# An antibody Fv against a Sulfolobaceae copper binding protein

## The starting design and how it sits

The starting design is an antibody Fv, with a heavy chain (HC) and a light chain (LC), set against a copper binding protein from Sulfolobaceae. All structures and outcomes here are computed, not measured.

Target sequence, possibly one domain of the protein: MAKIRKLEVEVRNMCCGHCATNVSKSVKEISGVREVDVDLREGLAFISIDEKADMNRVINNIREKITDLGYMVGEIKIIGGV

Starting design: VH: QVQLVQSGAEVKKPGSSVKVSCKASGGSLSGVYMSWVRQAPGQGLEYLGWIYPEDDFTKYNEKFKGRVTITADKSTSTAYMELSSLRSEDTAVYYCARNESPTEDGEDPGNYWGQGTMVTVSS VL: DVVMTQSPLSLPVTLGQPASISCRSSQSLLYRRGYTLLYWFQQRPGQSPRRLIYKISNRASGVPDRFSGSGSGTDFTLKISRVEAEDVGVYYCMQGVQGYSTFGQGTKLEIK

Modelled complex:
């Protein structure tokens, strides 16, 4: 089973379920992204990436995709080890 | 089996710095998070931060941001934690922990802790 | 910060009796469907902590089945079905959603 790393991305100005679907689809297209779950109520996208993916590239692409859709990117948290 | 061996106890003066090492044997630092946690005498656990040695990304507990630096050397399988501008309240046992990145199916296969390093800050 | 609040902080238990420790978080620990970043650690006297439970209810390798975890959202429970002498120590809940972790205050389990 491939190892993953987890991200939590704050996304501002999503207004409806259609907005959440657009974010999910666009972010899922990024090379290395495995899963995307968007919580519209909290304004958060939960993103799993391949642990071998370049974190800087993925973060930059996430910002770009979400901004291109017309939303604002807030804090990006990398979920670390415990 | 992975074993984490930390550097020995330290006695420091206020205002100085300490650097604690944590060497992993029986496993690499690939695909893992190396975390640092401390415990003041008689107190609970307090998280300092982590590093992902594969890409050197770090995250620090905001309480310690600016004073803590976590690094890793993959070639020696060793993580380091440096705490600067030491105060008496920094007296604690400092633990390193190794946590493997989870798999896609949500499995979390490994969590290992070092033996702890006592750091005493006194004038 | 995500605040983790444990109750009780001191738990005297008779050998062979059950024990229950509560943990409450200031916000949801749900990362995504079926994936909640709530962990339990045990620290025996004089020892390093060890992970007992990950993702609410999954026992770590080597943890006896008398330990179980449950809960959802913000309310979580660690149970020991029958306390043994070796279970003496301090138990911590911990969250994994904030980017770095925070622990509860700890619950000291003692044999009375």
């Amino acid at each position: 089973m491939a190892k993953i790393r987890k991200l939590e991305v704050e996304v501002r100005n999503m207004c409806c379920g259609h907005c959440a679907t657009n974010v999910s689809k666009s972010v899922k297209e990024i090379s290395g992204v495995r899963e995307v779950d968007v919580d519209l109520r909290e304004g958060l996208a939960f993103i799993s990436i391949d642990e071998k993916a370049d974190m800087n590239r993925v973060i930059n692409n996430i910002r770009e995709k979400i901004t291109d859709l017309g939303y604002m990117v807030g804090e990006i948290k990398i979920i670390g080890g415990v | 089996q992975v074993q984490l061996v930390q550097s020995g106890a330290e006695v420091k003066k206020p205002g100085s710095s300490v650097k604690v090492s944590c060497k992993a044997s029986g496993g690499s630092l690939s695909g893992v998070y190396m975390s640092w946690v401390r415990q003041a005498p008689g107190q609970g656990l307090e998280y300092l931060g982590w590093i992902y040695p594969e890409d050197d990304f770090t995250k620090y507990n905001e309480k310690f941001k600016g004073r803590v630096t976590i690094t890793a050397d993959k070639s020696t399988s060793t993580a380091y934690m440096e705490l600067s501008s030491l105060r008496s309240e920094d007296t604690a046992v400092y633990y390193c922990a190794r946590n493997e990145s989870p798999t896609e199916d949500g499995e979390d296969p490994g969590n290992y802790w070092g033996q702890g390093t006592m750091v005493t800050v006194s004038s | 910060d995500v605040v983790m609040t444990q109750s009780p902080l001191s738990l005297p238990v008779t050998l062979g009796q059950p024990a229950s420790i509560s943990c409450r978080s200031s916000q949801s620990l749900l990362y995504r469907r079926g994936y909640t970043l709530l962990y339990w650690f045990q620290q025996r006297p004089g020892q390093s902590p060890r992970r007992l439970i990950y993702k609410i209810s999954n026992r770590a390798s080597g943890v006896p089945d008398r330990f179980s975890g449950s809960g959802s959202g913000t309310d979580f429970t660690l149970k020991i079905s029958r306390v043994e002498a070796e279970d003496v120590g301090v138990y911590y809940c911990m969250q994994g959603v904030q980017g770095y972790s925070t622990f509860g205050q700890g619950t000291k389990l003692e044999i009375k």

Numbering runs sequentially along each chain. The heavy chain's CDR-H3 lies along the target's N-terminus, with salt bridges from HC Glu100 to target Lys3 and from HC Glu104 to target Arg34. HC Tyr33, Tyr52 and Asp55 surround target Arg5, while HC Trp50 and Phe57 meet target Ile78. LC Tyr31 rests against target Lys6, Phe46 and Ile79. The target's tail, Gly80 to Val82, sits between the two chains.

## The light chain at the target's C-terminus

Round 1 puts glycine in place of LC Ser101, a CDR-L3 residue that only grazes target Gly81 and Val82. Computed binding goes up, and this variant becomes the current lead. Glycine itself makes little contact, but HC Ser35 gains a hydrogen bond to the backbone of target Gly81 and LC Arg33 a salt bridge to target Asp37, while HC Trp50 leaves target Gly80. Removing the side chain may give the tail room to settle.

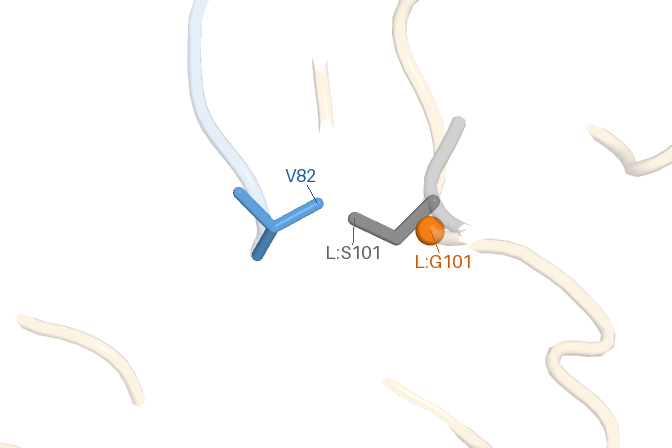
Glycine (orange) in place of LC Ser101 (gray) beside target Val82 (blue), with the old binder laid onto the new pose. Only one of the repeated predictions is pictured each time, with dashes for its possible hydrogen bonds; some don't hold up in repeat predictions, and the text doesn't count them.

Round 2 tries tyrosine in place of LC Leu37, which lies against target Ile79 from CDR-L1. Predicted binding is about the same, and leucine stays. The ring also meets Ile79, but LC Tyr31 loses that contact, so one may simply offset the other.

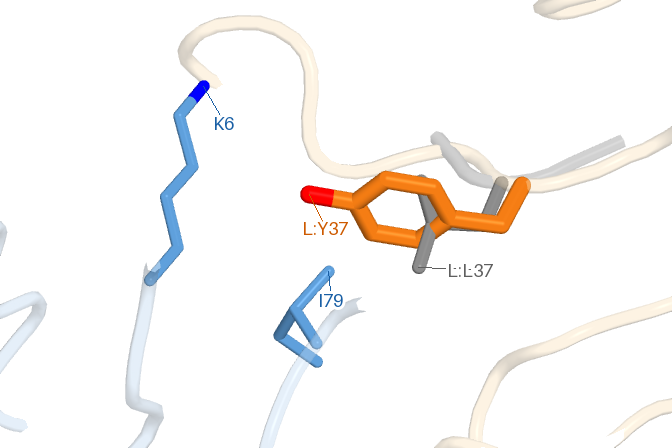
Tyrosine in place of LC Leu37, with target Lys6 and Ile79.

## The heavy chain around target Lys3 and Arg5

Round 3 has glutamate in place of HC Asp55. This CDR-H2 aspartate forms a salt bridge with target Arg5 and a hydrogen bond to the backbone of target Met55, close to the like charge of target Asp54. The result is a large predicted loss, and the swap is dropped. The variant cannot be placed reliably on the target, so its contacts are unknown. Since the charge is unchanged, the extra length is the likely problem.

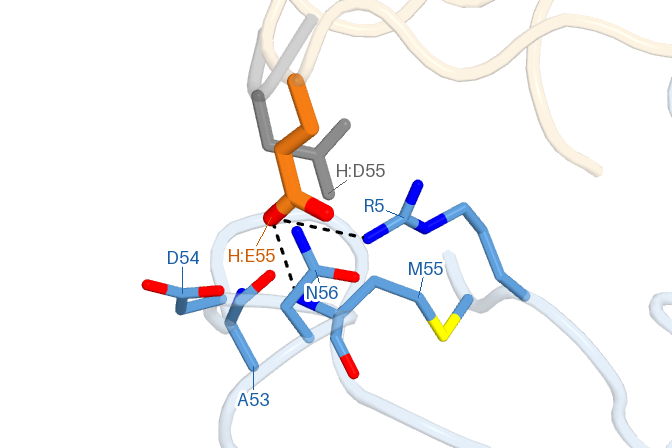
Glutamate in place of HC Asp55, with target Arg5, Asp54 and Met55.

In round 4, aspartate goes in place of HC Ser101, which leans on target Lys3 from CDR-H3. The variant is far inferior by the score, and serine remains. No dependable binding arrangement emerges. An acid might seem to suit a lysine, but HC Glu100 already pairs with Lys3, and another charge may be hard to accommodate in this acidic loop.

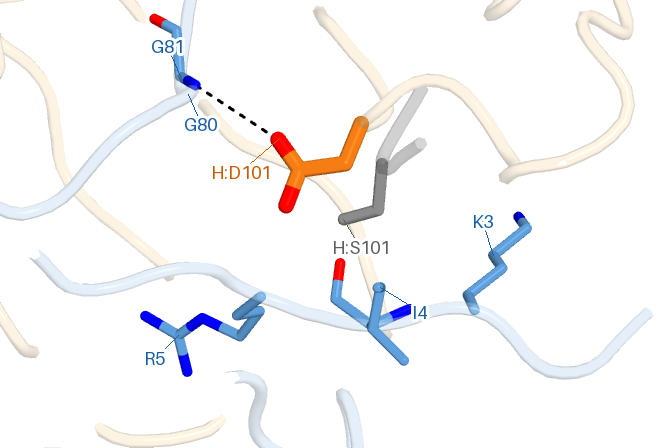
Aspartate in place of HC Ser101, with target Lys3, Ile4 and Arg5.

Round 5 sets alanine in place of HC Tyr52, a CDR-H2 residue that presses against target Arg5 and Glu51 and hydrogen-bonds to the latter's side chain and backbone. Computed binding goes down sharply, so the current lead stands. The modelled complex is too uncertain to read, but a methyl group presumably cannot fill the space the ring leaves.

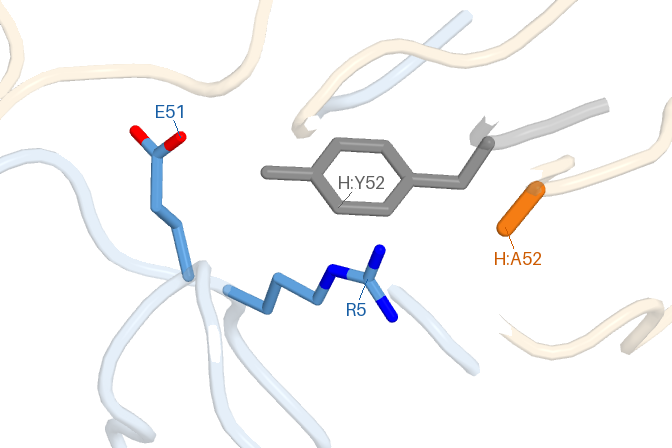
Alanine in place of HC Tyr52, with target Arg5 and Glu51.

Round 6 tests glutamine in place of HC Tyr52, again changing the residue that meets target Arg5 and Glu51. It is predicted to bind far worse, and tyrosine is kept. The placement is again unreliable. Glutamine can form hydrogen bonds, so the two swaps together suggest that the aromatic ring is what matters.

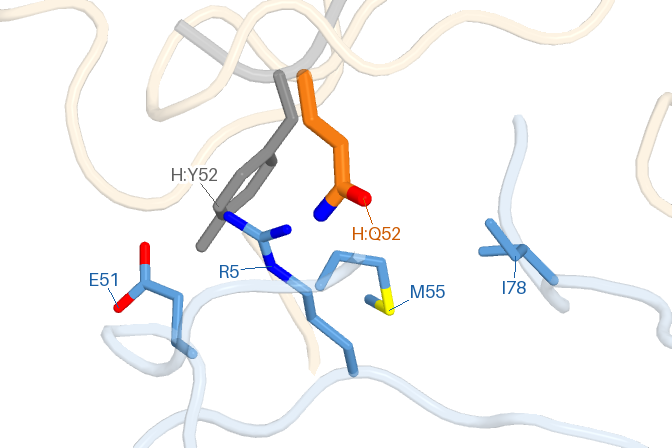
Glutamine in place of HC Tyr52, with target Arg5, Glu51, Met55 and Ile78.

## The light chain loops and CDR-H2

Round 7 brings tryptophan in place of LC Arg32, which touches target Phe46 and forms a salt bridge with target Asp39 from CDR-L1. Computed binding holds about level, leaving the current lead unchanged. Tryptophan keeps the Phe46 contact and lies against target Asp37, hydrogen-bonding to it, while HC Glu104 settles against target Arg34. These contacts may compensate for the lost salt bridge.

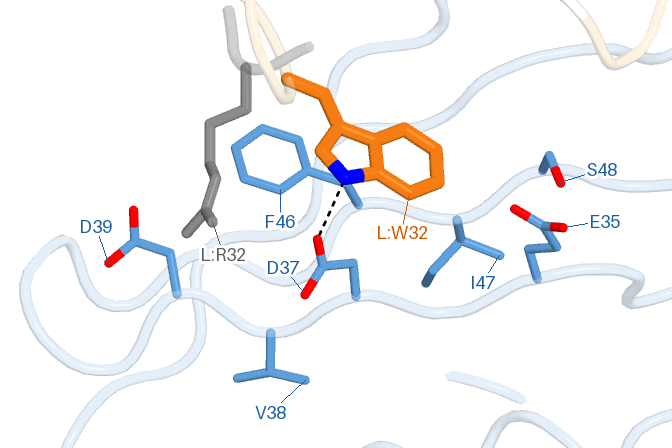
Tryptophan in place of LC Arg32, with target Asp37, Asp39 and Phe46.

Round 8 uses serine in place of LC Val97, a CDR-L3 residue that just brushes target Lys77. The two designs are about even by the score, and valine stays. Serine is equally peripheral, which probably explains the tolerance. Elsewhere, HC Thr103 meets target Ala2 and LC Tyr31 leaves target Ile79.

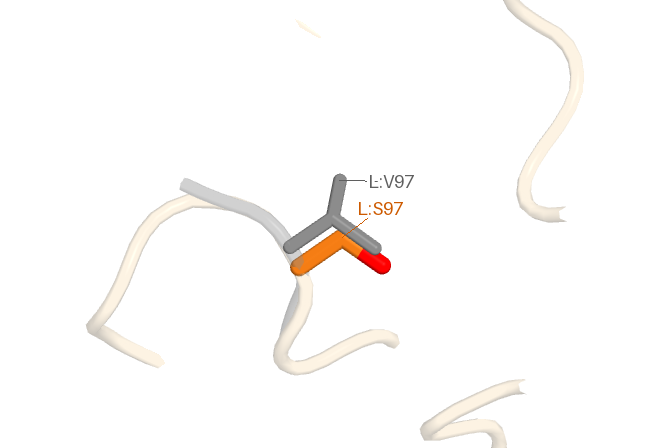
Serine in place of LC Val97, with no target residue near enough to draw.

Round 9 puts serine in place of HC Asp55, the partner of target Arg5 and of the target Met55 backbone. A large predicted loss follows, and aspartate is retained. There is no trustworthy structure to inspect. With both serine and glutamate faring poorly, the site appears to need a negative charge at aspartate's particular reach.

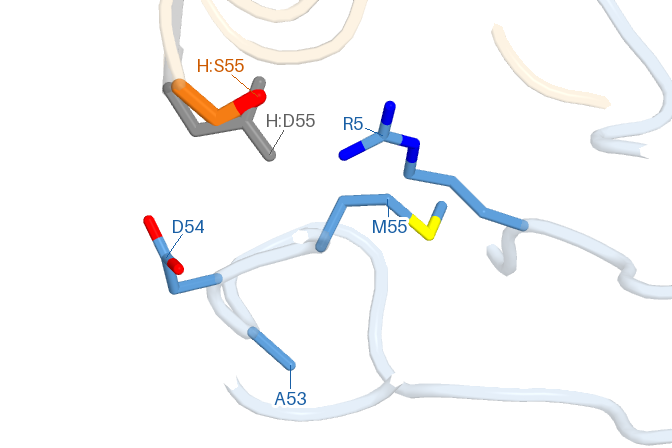
Serine in place of HC Asp55, laid onto the earlier design's pose, with target Arg5, Asp54 and Met55.

Round 10 has aspartate in place of LC Gly101, which makes only glancing contact with target Val82. Computed binding drops steeply, and glycine stays. Aspartate hardly engages the tail, while HC Ser35 and Tyr47 lose their hydrogen bonds to the backbone of target Gly81, and HC Trp50 also loses touch with that residue. Glycine ranks above serine and far above aspartate, suggesting that bulk, and perhaps charge, disturbs the tail.

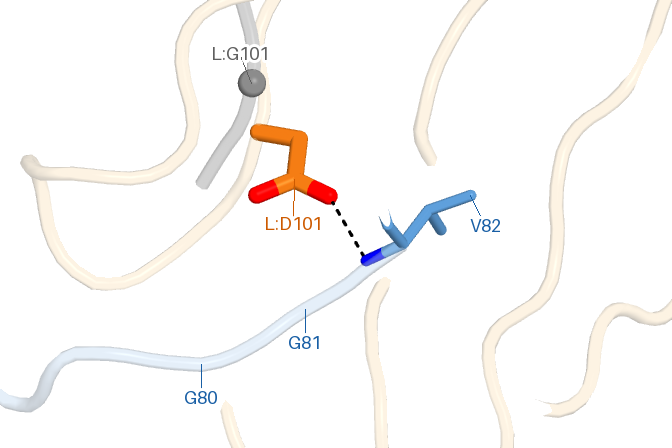
Aspartate in place of LC Gly101, with target Gly80, Gly81 and Val82.

Round 11 tries valine in place of LC Leu30, a CDR-L1 residue with no consistent target contact. Predicted binding is essentially unchanged, and the swap is not kept. Valine makes no lasting contact either, the likely reason it matters little. LC Tyr31 gains contact with target Leu7, and LC Arg33 loses its salt bridge to target Asp37.

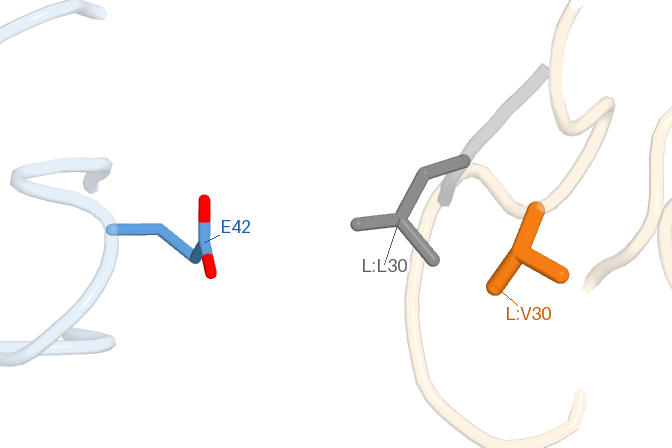
Valine in place of LC Leu30, with target Glu42.

## The rim near target Glu51, Lys77 and Ile79

In round 12, arginine goes in place of HC Gly31, a CDR-H1 residue that scarcely reaches target Lys3 and Glu51. The variant is predicted to bind far better and becomes the current lead. Arginine lies along target Glu51 and Lys52 without a salt bridge, so the gain may come from covering surface that glycine leaves open. HC Trp50 regains target Gly80, and LC Arg32 meets target Asp37. HC Tyr52 gives up its hydrogen bond to the Glu51 side chain, and HC Asp55 loses both its bond to target Met55 and its close approach to target Asp54.

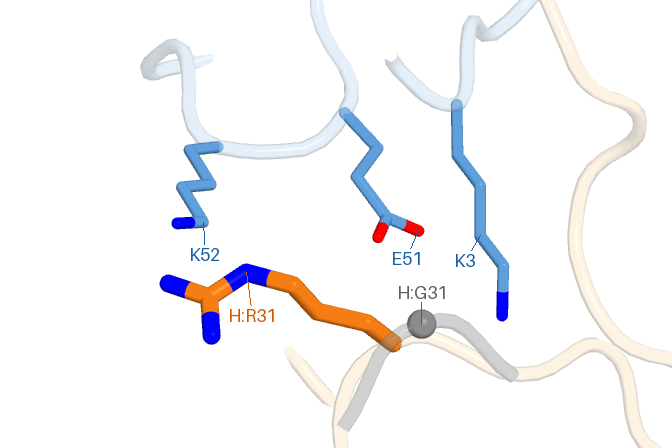
Arginine in place of HC Gly31, with target Lys3, Glu51 and Lys52.

Round 13 sets tryptophan in place of LC Gln98, which skims target Lys77 from CDR-L3. It is far inferior by the score and is set aside. The ring does rest on Lys77, while LC Leu37 meets target Ile79 and HC Glu104 meets target Ala2. However, LC Tyr31 loses its hydrogen bond to the backbone of target Leu7, and HC Asp55 again nears the negative charge of target Asp54. The bulky ring may shift the binder at the expense of more useful interactions.

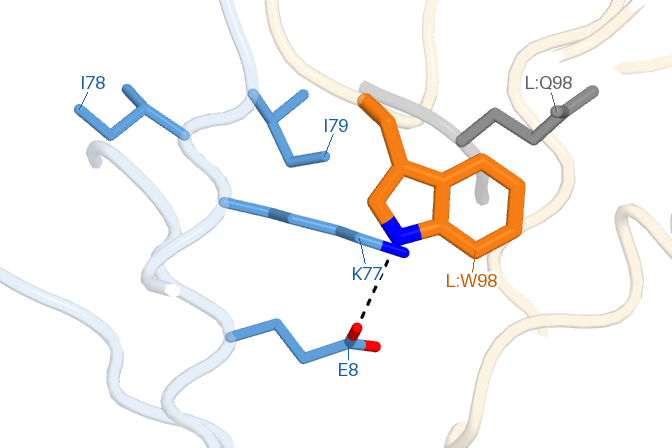
Tryptophan in place of LC Gln98, with target Glu8, Lys77, Ile78 and Ile79.

Round 14 revisits tyrosine in place of LC Leu37, which in the current lead only grazes target Lys6 and Ile79. This time there is a large predicted loss, and leucine stays. Tyrosine lies against Ile79, but LC Tyr31 loses its bond to target Leu7 and LC Arg32 leaves target Asp37. New heavy chain contacts with target Ala2, Glu51 and Met55 evidently do not compensate. The same swap is neutral in round 2, so the arrangement with HC Arg31 may leave less room here.

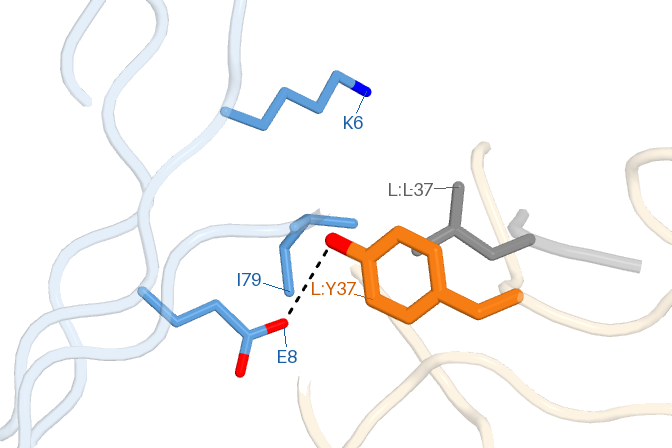
Tyrosine in place of LC Leu37, with target Lys6, Glu8 and Ile79.

Round 15 puts aspartate in place of HC Lys59, a CDR-H2 residue in faint contact with target Glu75 and Lys77. Computed binding goes up, and the swap is carried forward. Aspartate merely brushes target Ile78, so direct contacts do not explain the gain. Reduced repulsion from target Lys77 is one possibility.

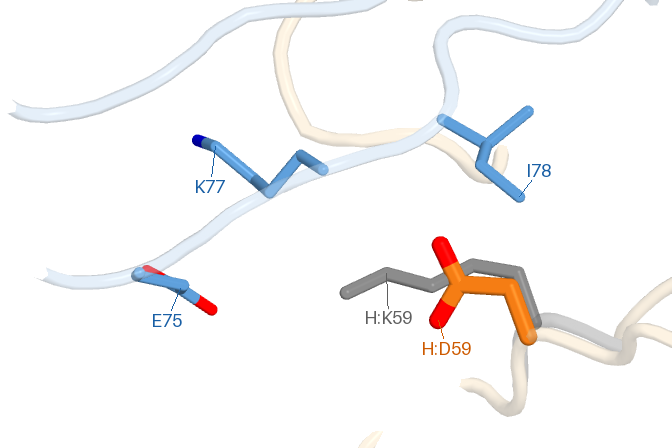
Aspartate in place of HC Lys59, with target Glu75, Lys77 and Ile78.

## The whole interface

The best design overall combines LC Gly101, HC Arg31 and HC Asp59. It is predicted to bind far better than the start, and its interface is modelled with confidence.

Final design: VH: QVQLVQSGAEVKKPGSSVKVSCKASGGSLSRVYMSWVRQAPGQGLEYLGWIYPEDDFTDYNEKFKGRVTITADKSTSTAYMELSSLRSEDTAVYYCARNESPTEDGEDPGNYWGQGTMVTVSS VL: DVVMTQSPLSLPVTLGQPASISCRSSQSLLYRRGYTLLYWFQQRPGQSPRRLIYKISNRASGVPDRFSGSGSGTDFTLKISRVEAEDVGVYYCMQGVQGYGTFGQGTKLEIK

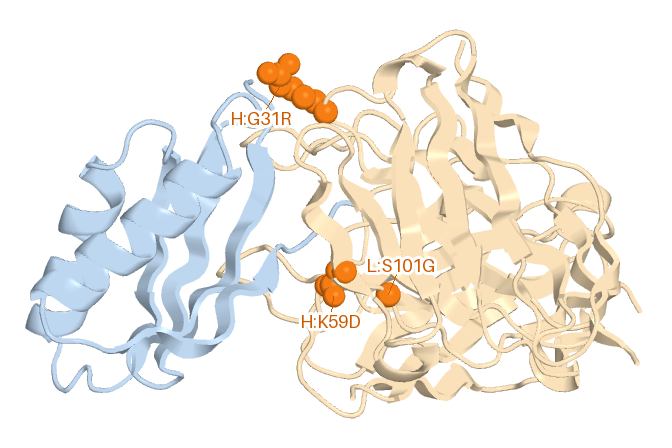
The final complex, with the target pale blue, the binder pale orange and the side chains that differ from the start as orange spheres.

The predictions favor a binder that holds both ends of the target chain. Around target Arg5, they call for a short acid at HC 55 and an aromatic ring at HC 52. Beside the tail they favor glycine at LC 101, and at the rim a long side chain such as arginine at HC 31 and aspartate over lysine at HC 59. HC Phe57, Glu100 and Glu104 and LC Tyr31 also carry the modelled interface, although no swap tests them. LC 30, 32 and 97 tolerate the swaps tried.

The predictions argue against lengthening or neutralizing HC Asp55, removing the ring of HC Tyr52, and placing aspartate at position 101 of either chain. With HC Arg31 present, they also disfavor large aromatics at LC 37 and 98, where added local contact comes with the loss of the hydrogen bond between LC Tyr31 and the target backbone.